Designing a minibinder for a Streptomyces DJ-1/PfpI family protein

The target is a DJ-1/PfpI family protein from Streptomyces, with this sequence: MNRPVPTHRIALLAFPGIRAFDVSVITEVWGVDRTDRGVPAFELRRVAAGPAPVPMRGGLALTPDRTLAWLPRAGLVLVPGLDEHTAPAPEPVLAALRRAHARGTAIAALCGGAFTLAQAGLLDGRR

The starting minibinder has 65 residues: MDETPEEFFLDIIKEVAKWMKKFRDDGEFYFALRRFLIDSIADFKMFGEDEKFLEELEKIKESIS

Structure prediction before any mutation:
Amino acid sequence: MNRPVPTHRIALLAFPGIRAFDVSVITEVWGVDRTDRGVPAFELRRVAAGPAPVPMRGGLALTPDRTLAWLPRAGLVLVPGLDEHTAPAPEPVLAALRRAHARGTAIAALCGGAFTLAQAGLLDGRR
Amino acid sequence: MDETPEEFFLDIIKEVAKWMKKFRDDGEFYFALRRFLIDSIADFKMFGEDEKFLEELEKIKESIS
């Protein structure tokens, strides 16, 4: 079973309070074109509940590429970690995560992002 | 779809680990690959329950140490 990375479409889930550090890590791995060195091309999209810039610490803001309606097209959803005093993720984001989970979409979280998965109720079936 | 989300995640981590070995000389990429791999595995282990996948993930993490 020779499978490359199973999908080229990757969603970075963006909502207020995500860590800019994790955004940069995800972007470097999945969002920089290294096809000249044999890394497959990926379509990384910053996916948010709406078009407004997503605030991050330090006066930074992330500009979304897509709304949550795009999430079904992604084969991998990446949830960045959260800054220390982050409010709960917006309900539309949590609902979209639940639907992605129900579809069998792979969801990975970075340092602390699993808290958002717990908020969505996605960790209940894991024992 | 024939693959569980856990199997798909494991395939992703295996590929990232492979890239880490191949691209050791690309410091920015290597650093980002390492952070992605370590941080995503740590979150999966914190909430994951499938001992088979946890054991495989730990082996991969050790191989890059």

All structures and binding outcomes here are computed predictions, and none has been measured.

Do the binder substitutions Glu6→Asp and Asp43→Ser improve binding to the target?

Prediction: Yes. In the binder's second helix, Ser43 hydrogen-bonds to the backbone of target Ala109, replacing the aspartate's bonds to target Gly112, Gly113 and Ala114. A small, neutral side chain may be easier to bury here, although Asp6, which loses a salt bridge to target Arg126, could also contribute. This mutant becomes the best design so far, the base for further substitutions until another outperforms it.

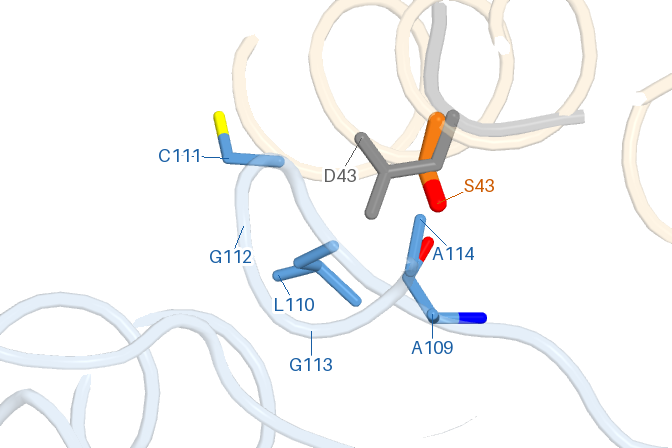
Asp43→Ser, with the old side chain in gray, the new one in orange and target residues Ala109 through Ala114 in blue. Dashes in these pictures mark polar contacts in a single prediction; the discussion ignores those that don't recur across predictions.

Is binding impaired by Trp19→Leu, Phe23→His, Phe29→Tyr and Leu33→Asn?

Prediction: Yes, severely. The original side chains cover a largely hydrophobic target patch that includes Val29, Trp30, Val39 and Phe42. Their smaller or more polar replacements leave it, and the binder sits differently, suggesting that this group helps hold it in place.

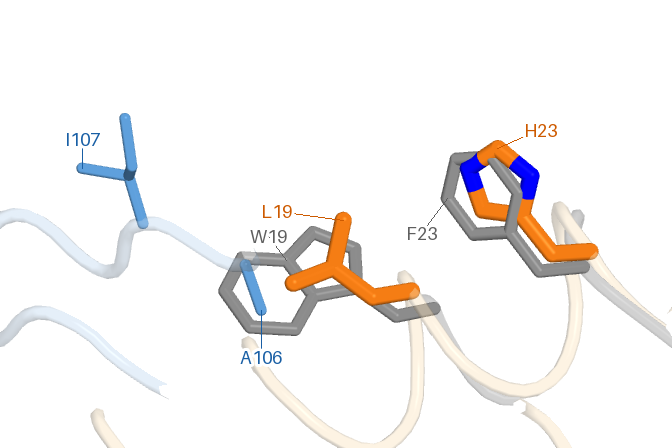
Trp19→Leu and Phe23→His near target Ala106 and Ile107, with the old binder laid onto the new pose.

Do Phe29→Tyr and Phe44→Met strengthen or weaken the complex?

Prediction: They do neither. Binder Tyr29 stays against target Arg34 but loses target Val29 and Val39, while position 44, previously without a lasting contact, reaches target Ala108. The effects may cancel or may both be small. Neither substitution is kept.

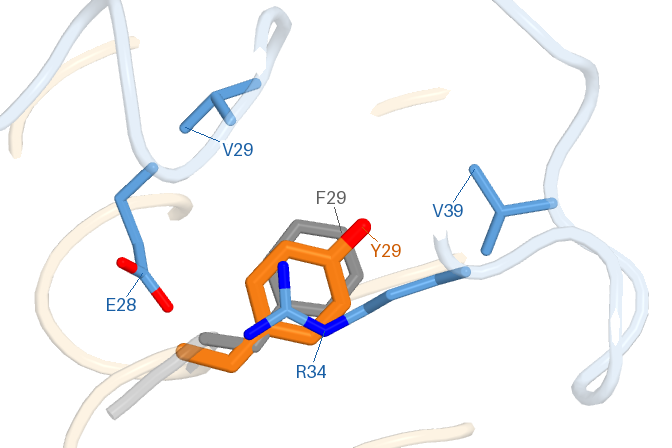
Phe29→Tyr beside target Val29, Arg34 and Val39.

Do Leu33→Phe and Met46→Ile make this a better binder?

Prediction: No, it is much the same. Binder Phe33 rests on target Val29 as leucine does, so a larger hydrophobic group seems to fit. Binder Ile46 gives up target Phe115 and only grazes target Cys111.

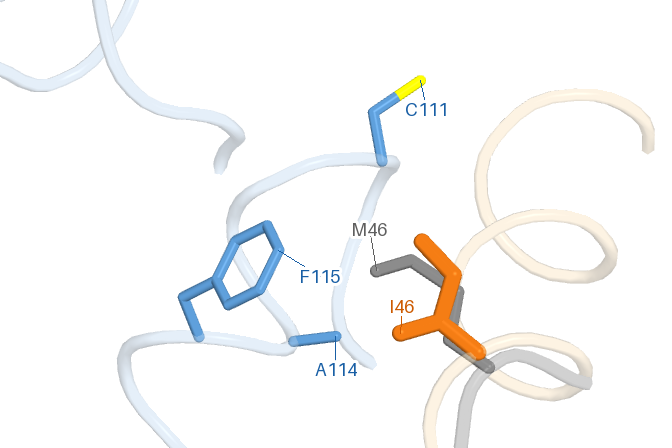
Met46→Ile with target Cys111, Ala114 and Phe115.

Do Trp19→Leu and Phe23→Asn improve binding?

Prediction: No, they make it worse. In the binder's first helix, Leu19 still reaches target Val39 but misses target Trp30 and Phe42. Binder Asn23 swaps packing against target Arg37 and Val39 for a hydrogen bond to that arginine, apparently too little to repay the lost aromatic surface.

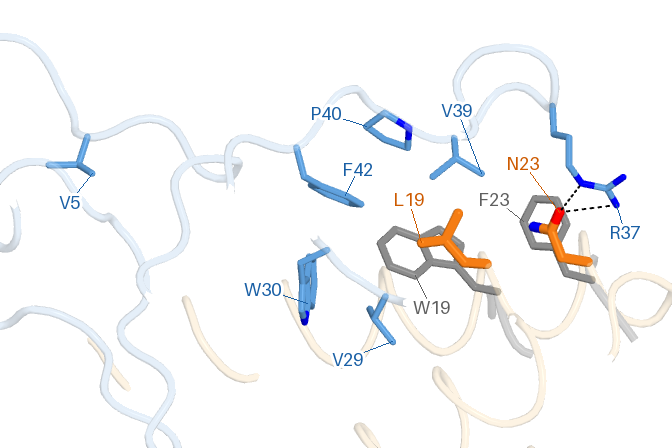
Trp19→Leu and Phe23→Asn with target Trp30, Arg37, Val39 and Phe42.

Is binding impaired by Phe8→Lys, Glu15→Tyr, Met46→Tyr and Phe47→Tyr?

Prediction: Not at all; it is enhanced. Where binder Glu15 only brushes the target's N-terminal stretch, Tyr15 lies against its Met1, Pro4 and Val5 and bonds to its backbone. Binder Tyr46 moves from target Phe115 to Ala114 and Leu123, and binder Tyr47 adds a hydrogen bond to the backbone of target Ala109. Binder Lys8 retains target Pro6 and Ala106. Tyrosine's ability to both pack and hydrogen-bond may explain the gain, and all four substitutions are carried forward.

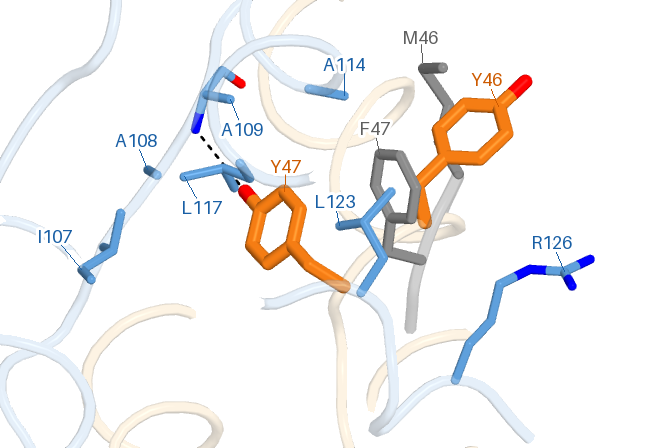
Phe47→Tyr and Met46→Tyr near target Ala109, Ala114, Leu117 and Leu123, with the old binder laid onto the new pose.

Do Lys8→Thr, Lys22→Trp, Glu28→Arg and Tyr47→Met strengthen or weaken the complex?

Prediction: Neither. Binder Arg28 removes a like-charge pairing with target Glu28, while binder Met47 loses the bond to target Ala109 but makes a backbone bond to target Arg126. The binder's Thr8 keeps the same neighbors, and its Trp22 finds no stable partner.

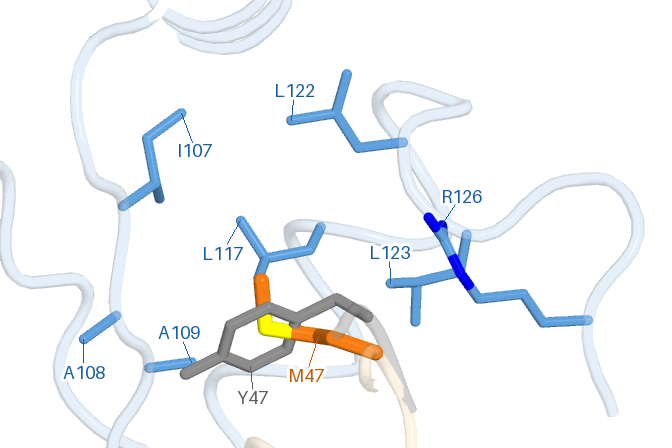
Tyr47→Met among target Ala109, Leu117, Leu123 and Arg126.

Do Asp11→Glu and Phe36→Trp make this a better binder?

Prediction: No, a worse one. Binder Phe36 sits against target Trp30, Leu78 and Leu110. Tryptophan also reaches target Val25 and Ala108, but contacts elsewhere disappear, perhaps because its bulk shifts the helix. Binder Glu11 loses a salt bridge to target Arg3, so either substitution could be responsible.

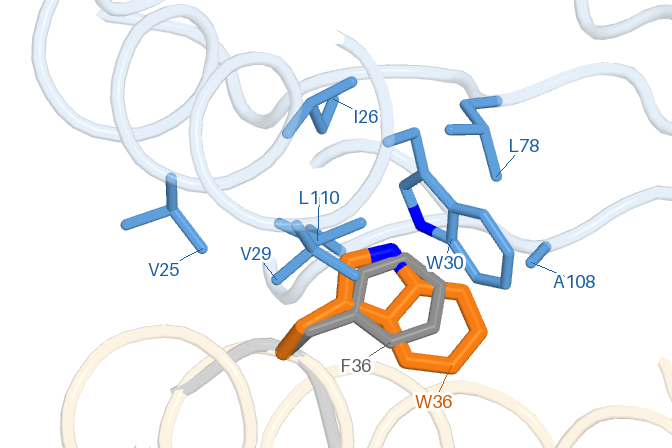
Phe36→Trp among target Val25, Trp30, Leu78 and Leu110.

Do Glu3→Lys, Phe29→Tyr, Asp39→Ser and Glu49→Ser improve binding?

Prediction: No, they are roughly neutral. Binder Ser39 removes a negative charge near target Asp22, and binder Ser49 bonds to the backbone of target Arg126. These plausible gains may be offset by Lys3 losing the salt bridge to target Arg3 and Tyr29 again leaving the target's Val29 and Val39.

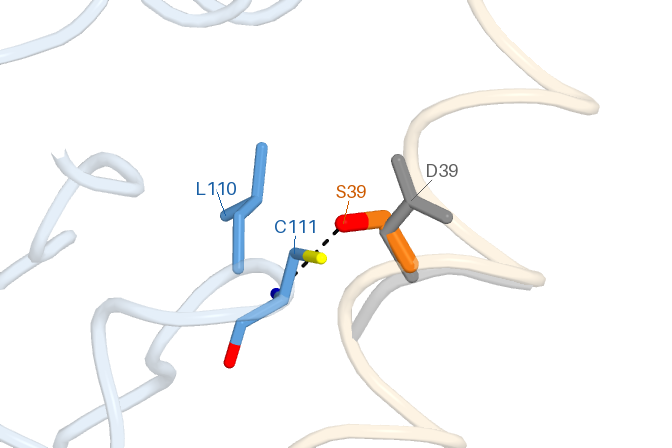
Asp39→Ser beside target Leu110 and Cys111.

Is binding impaired by Glu3→Leu, Lys8→Phe, Ser43→Asp and Glu49→Asp?

Prediction: Yes, it is impaired. Binder Phe8 touches more of the target and binder Asp49 gains a salt bridge to target Arg126, so added contacts are no guarantee. Likely costs are the lost bridge from position 3 to target Arg3 and the return of a charge at position 43.

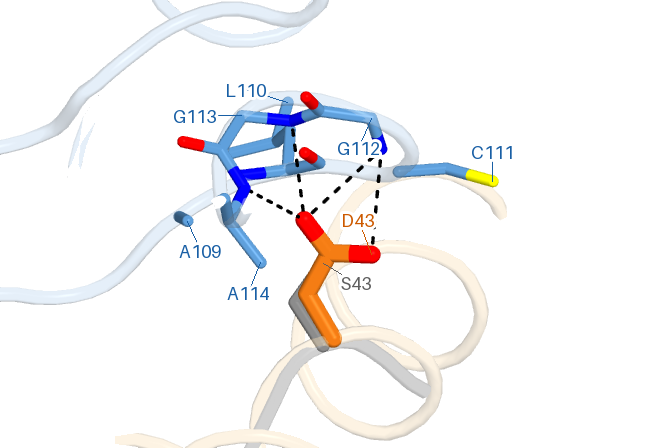
Ser43→Asp with target Ala109 through Ala114.

Do Ser43→Asp and Tyr47→Phe strengthen or weaken the complex?

Prediction: They weaken it. Both positions lose their hydrogen bonds to the backbone of target Ala109, though they form others. Since Met47 gives up that bond in a neutral mutant, and both mutants restoring Asp43 fall behind, the aspartate is the likelier cause.

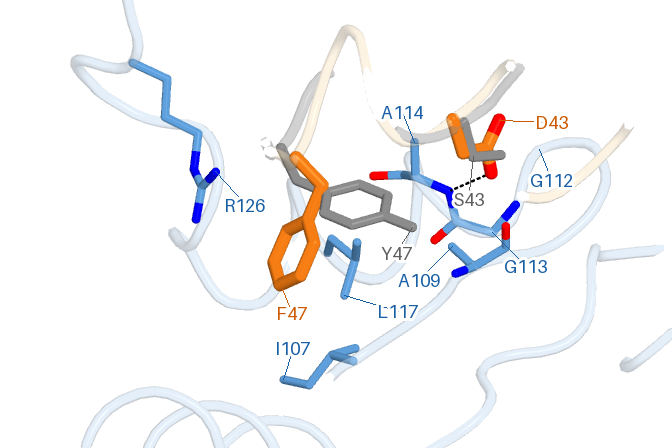
Tyr47→Phe and Ser43→Asp near target Ala109, Gly113, Ala114 and Leu117.

Do Phe23→Ile and Phe36→Tyr make this a better binder?

Prediction: No, a far worse one. Binder Ile23 keeps target Arg37 but loses target Val39. Binder Tyr36 retains the old ring's partners and adds target Val29, yet it brings a hydroxyl into hydrophobic surroundings, where shedding water is probably costly.

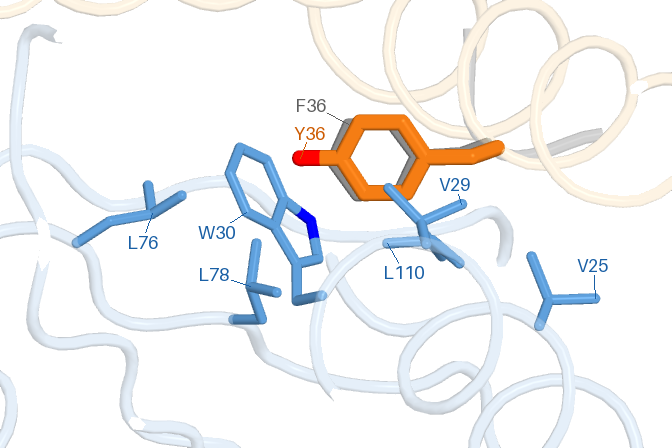
Phe36→Tyr among target Val29, Trp30, Leu78 and Leu110.

Do Phe29→Leu and Asp39→Gly improve binding?

Prediction: No, they worsen it. Binder Leu29 loses target Val29 and Val39, but so does Tyr29 in neutral mutants. The difference may lie in the missing ring or in binder Gly39, which no longer packs against target Leu110 and Cys111 and could destabilize its helix.

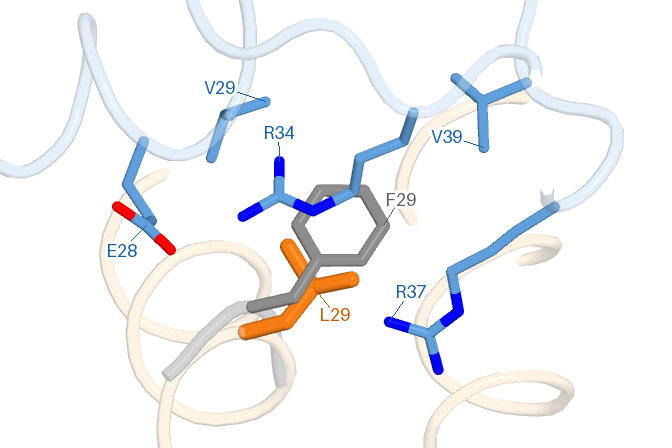
Phe29→Leu beside target Val29, Arg34 and Val39.

Is binding impaired by Ile12→Leu and Glu51→Tyr?

Prediction: Yes. Binder Leu12 holds on to target Trp30 and Leu76, but target Pro6 slips away from it and from binder Lys8 and Asp11. Tyr51, in the binder's third helix, only skims target Arg126, so side-chain shape at position 12 may be what matters.

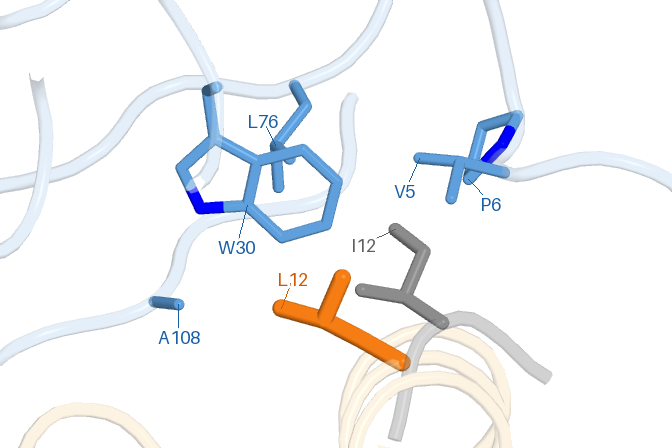
Ile12→Leu with target Pro6, Trp30 and Leu76.

Do Leu33→Met and Glu49→Thr strengthen or weaken the complex?

Prediction: They weaken it. Binder Met33 still meets target Val29, and Thr49 settles against target Arg126, replacing a loosely engaged glutamate. Some packing shifts elsewhere, but the contacts offer no clear explanation.

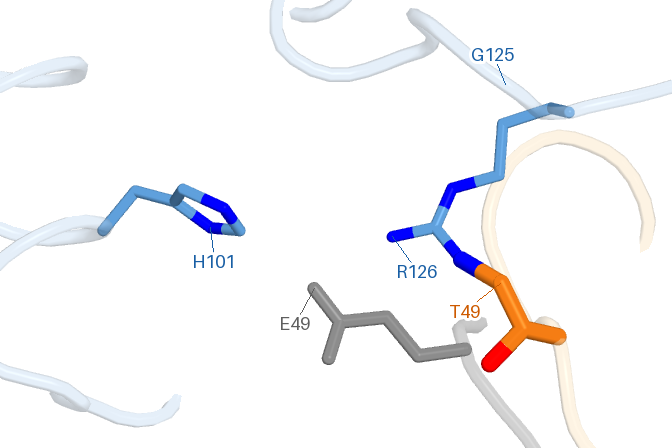
Glu49→Thr near target His101, Gly125 and Arg126.

Do Asp25→Gln and Tyr46→Asn make this a better binder?

Prediction: No, a poorer one. Binder Gln25 loses the salt bridge to target Arg37, and the neighboring Asp26 loses its bridge to target Arg34. The short Asn46 scarcely reaches target Ala114 and Leu123, where tyrosine packs. Both charge pairing and packing probably suffer.

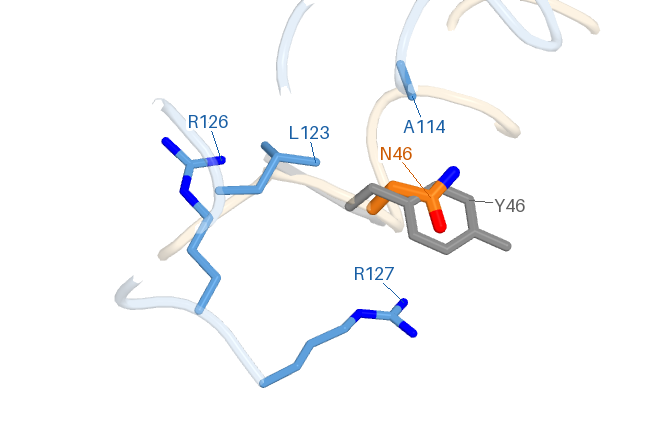
Tyr46→Asn with target Ala114, Leu123 and Arg127.

Do Pro5→Gln and Tyr15→Phe improve binding?

Prediction: Yes. Binder Pro5 only rests on target Gly104 and Thr105, whereas glutamine hydrogen-bonds to the backbone of target Thr105 and Ile107. Binder Phe15 gives up tyrosine's backbone bonds and joins target Trp30, Pro40 and Phe42, a setting that should suit a nonpolar ring. The binder's Met1 also gains packing. Either substitution may drive the gain, and both are kept.

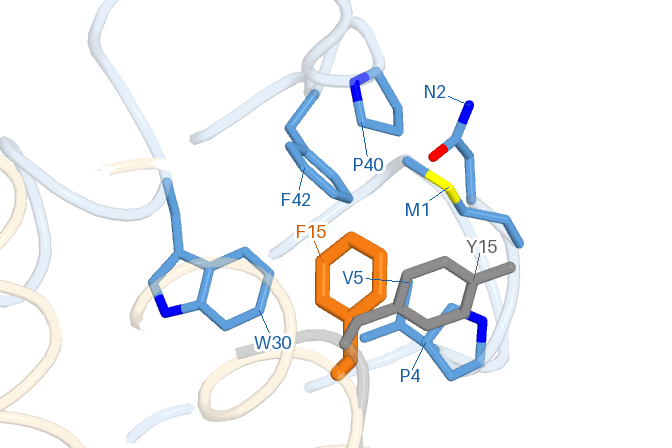
Tyr15→Phe among target Pro4, Trp30, Pro40 and Phe42.

Is binding impaired by Gln5→Tyr, Lys8→Arg, Phe23→Leu and Leu33→Gly?

Prediction: Yes, it suffers. Binder positions 5 and 8 lose hydrogen bonds to the backbone of target Thr105 and Gly104, respectively. Binder Leu23 falls short of target Val39, and binder Gly33 has almost no hold on target Val29. Any of these losses could contribute.

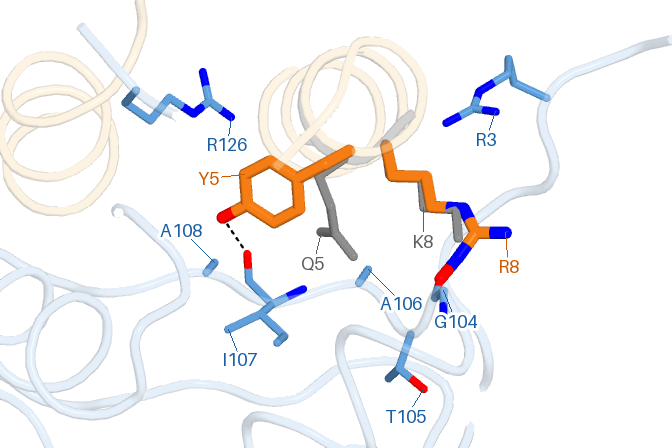
Lys8→Arg and Gln5→Tyr beside target Gly104 through Ile107.

Do Phe36→His and Glu49→Gln strengthen or weaken the complex?

Prediction: They weaken it greatly. Binder His36 hydrogen-bonds to target Trp30 but abandons target Ile26, Leu78 and Leu110. Binder Gln49 merely leans more closely on target Arg126, so the polar ring in a hydrophobic site is the likelier cause.

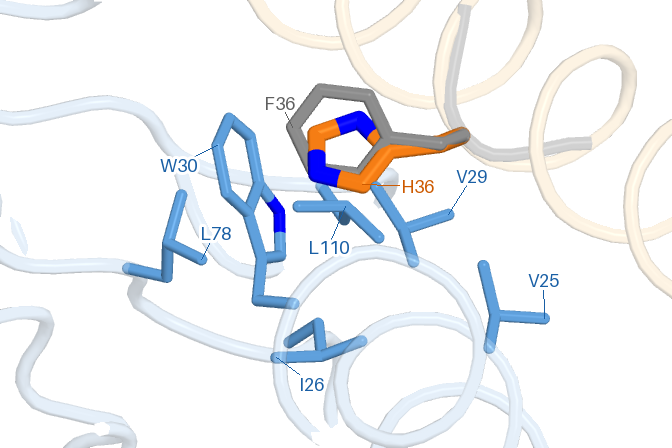
Phe36→His among target Ile26, Trp30, Leu78 and Leu110.

The best design overall, predicted to bind far better than the start, carries Pro5→Gln, Glu6→Asp, Phe8→Lys, Glu15→Phe, Asp43→Ser, Met46→Tyr and Phe47→Tyr.

Its sequence is: MDETQDEKFLDIIKFVAKWMKKFRDDGEFYFALRRFLIDSIASFKYYGEDEKFLEELEKIKESIS

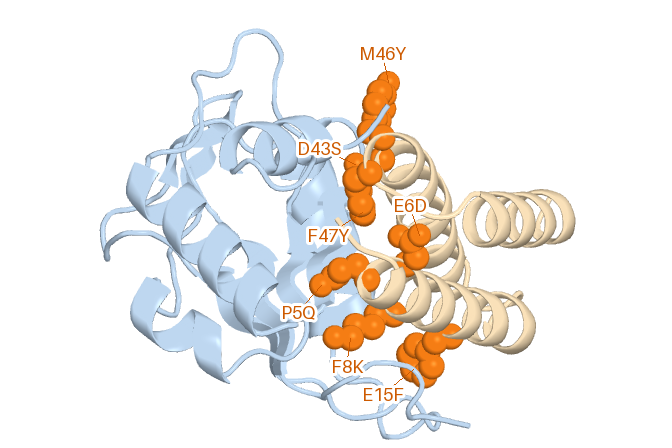
The final complex, with the target in pale blue, the binder in pale orange and side chains that differ from the start as orange spheres.

The predictions favor hydrophobic coverage around target Trp30, though every mutant combines substitutions and each position's role is therefore inferred. On the binder, that means Phe36 against target Trp30, Leu78 and Leu110, supported by Ile12 and the aromatic rings of Phe15, Trp19 and Phe23. Binder position 29 appears to accept phenylalanine or tyrosine, and position 33 leucine or phenylalanine.

Around this core, they favor neutral polar side chains that bond to the target's backbone, as binder Gln5, Ser43 and Tyr47 do. They also favor tyrosine at binder position 46 and acidic residues at 25 and 26, near target Arg34 and Arg37. On the binder, they argue against a larger or more polar ring at 36, smaller side chains at 19 and 23, aspartate at 43, and glycine at the helical positions 33 and 39.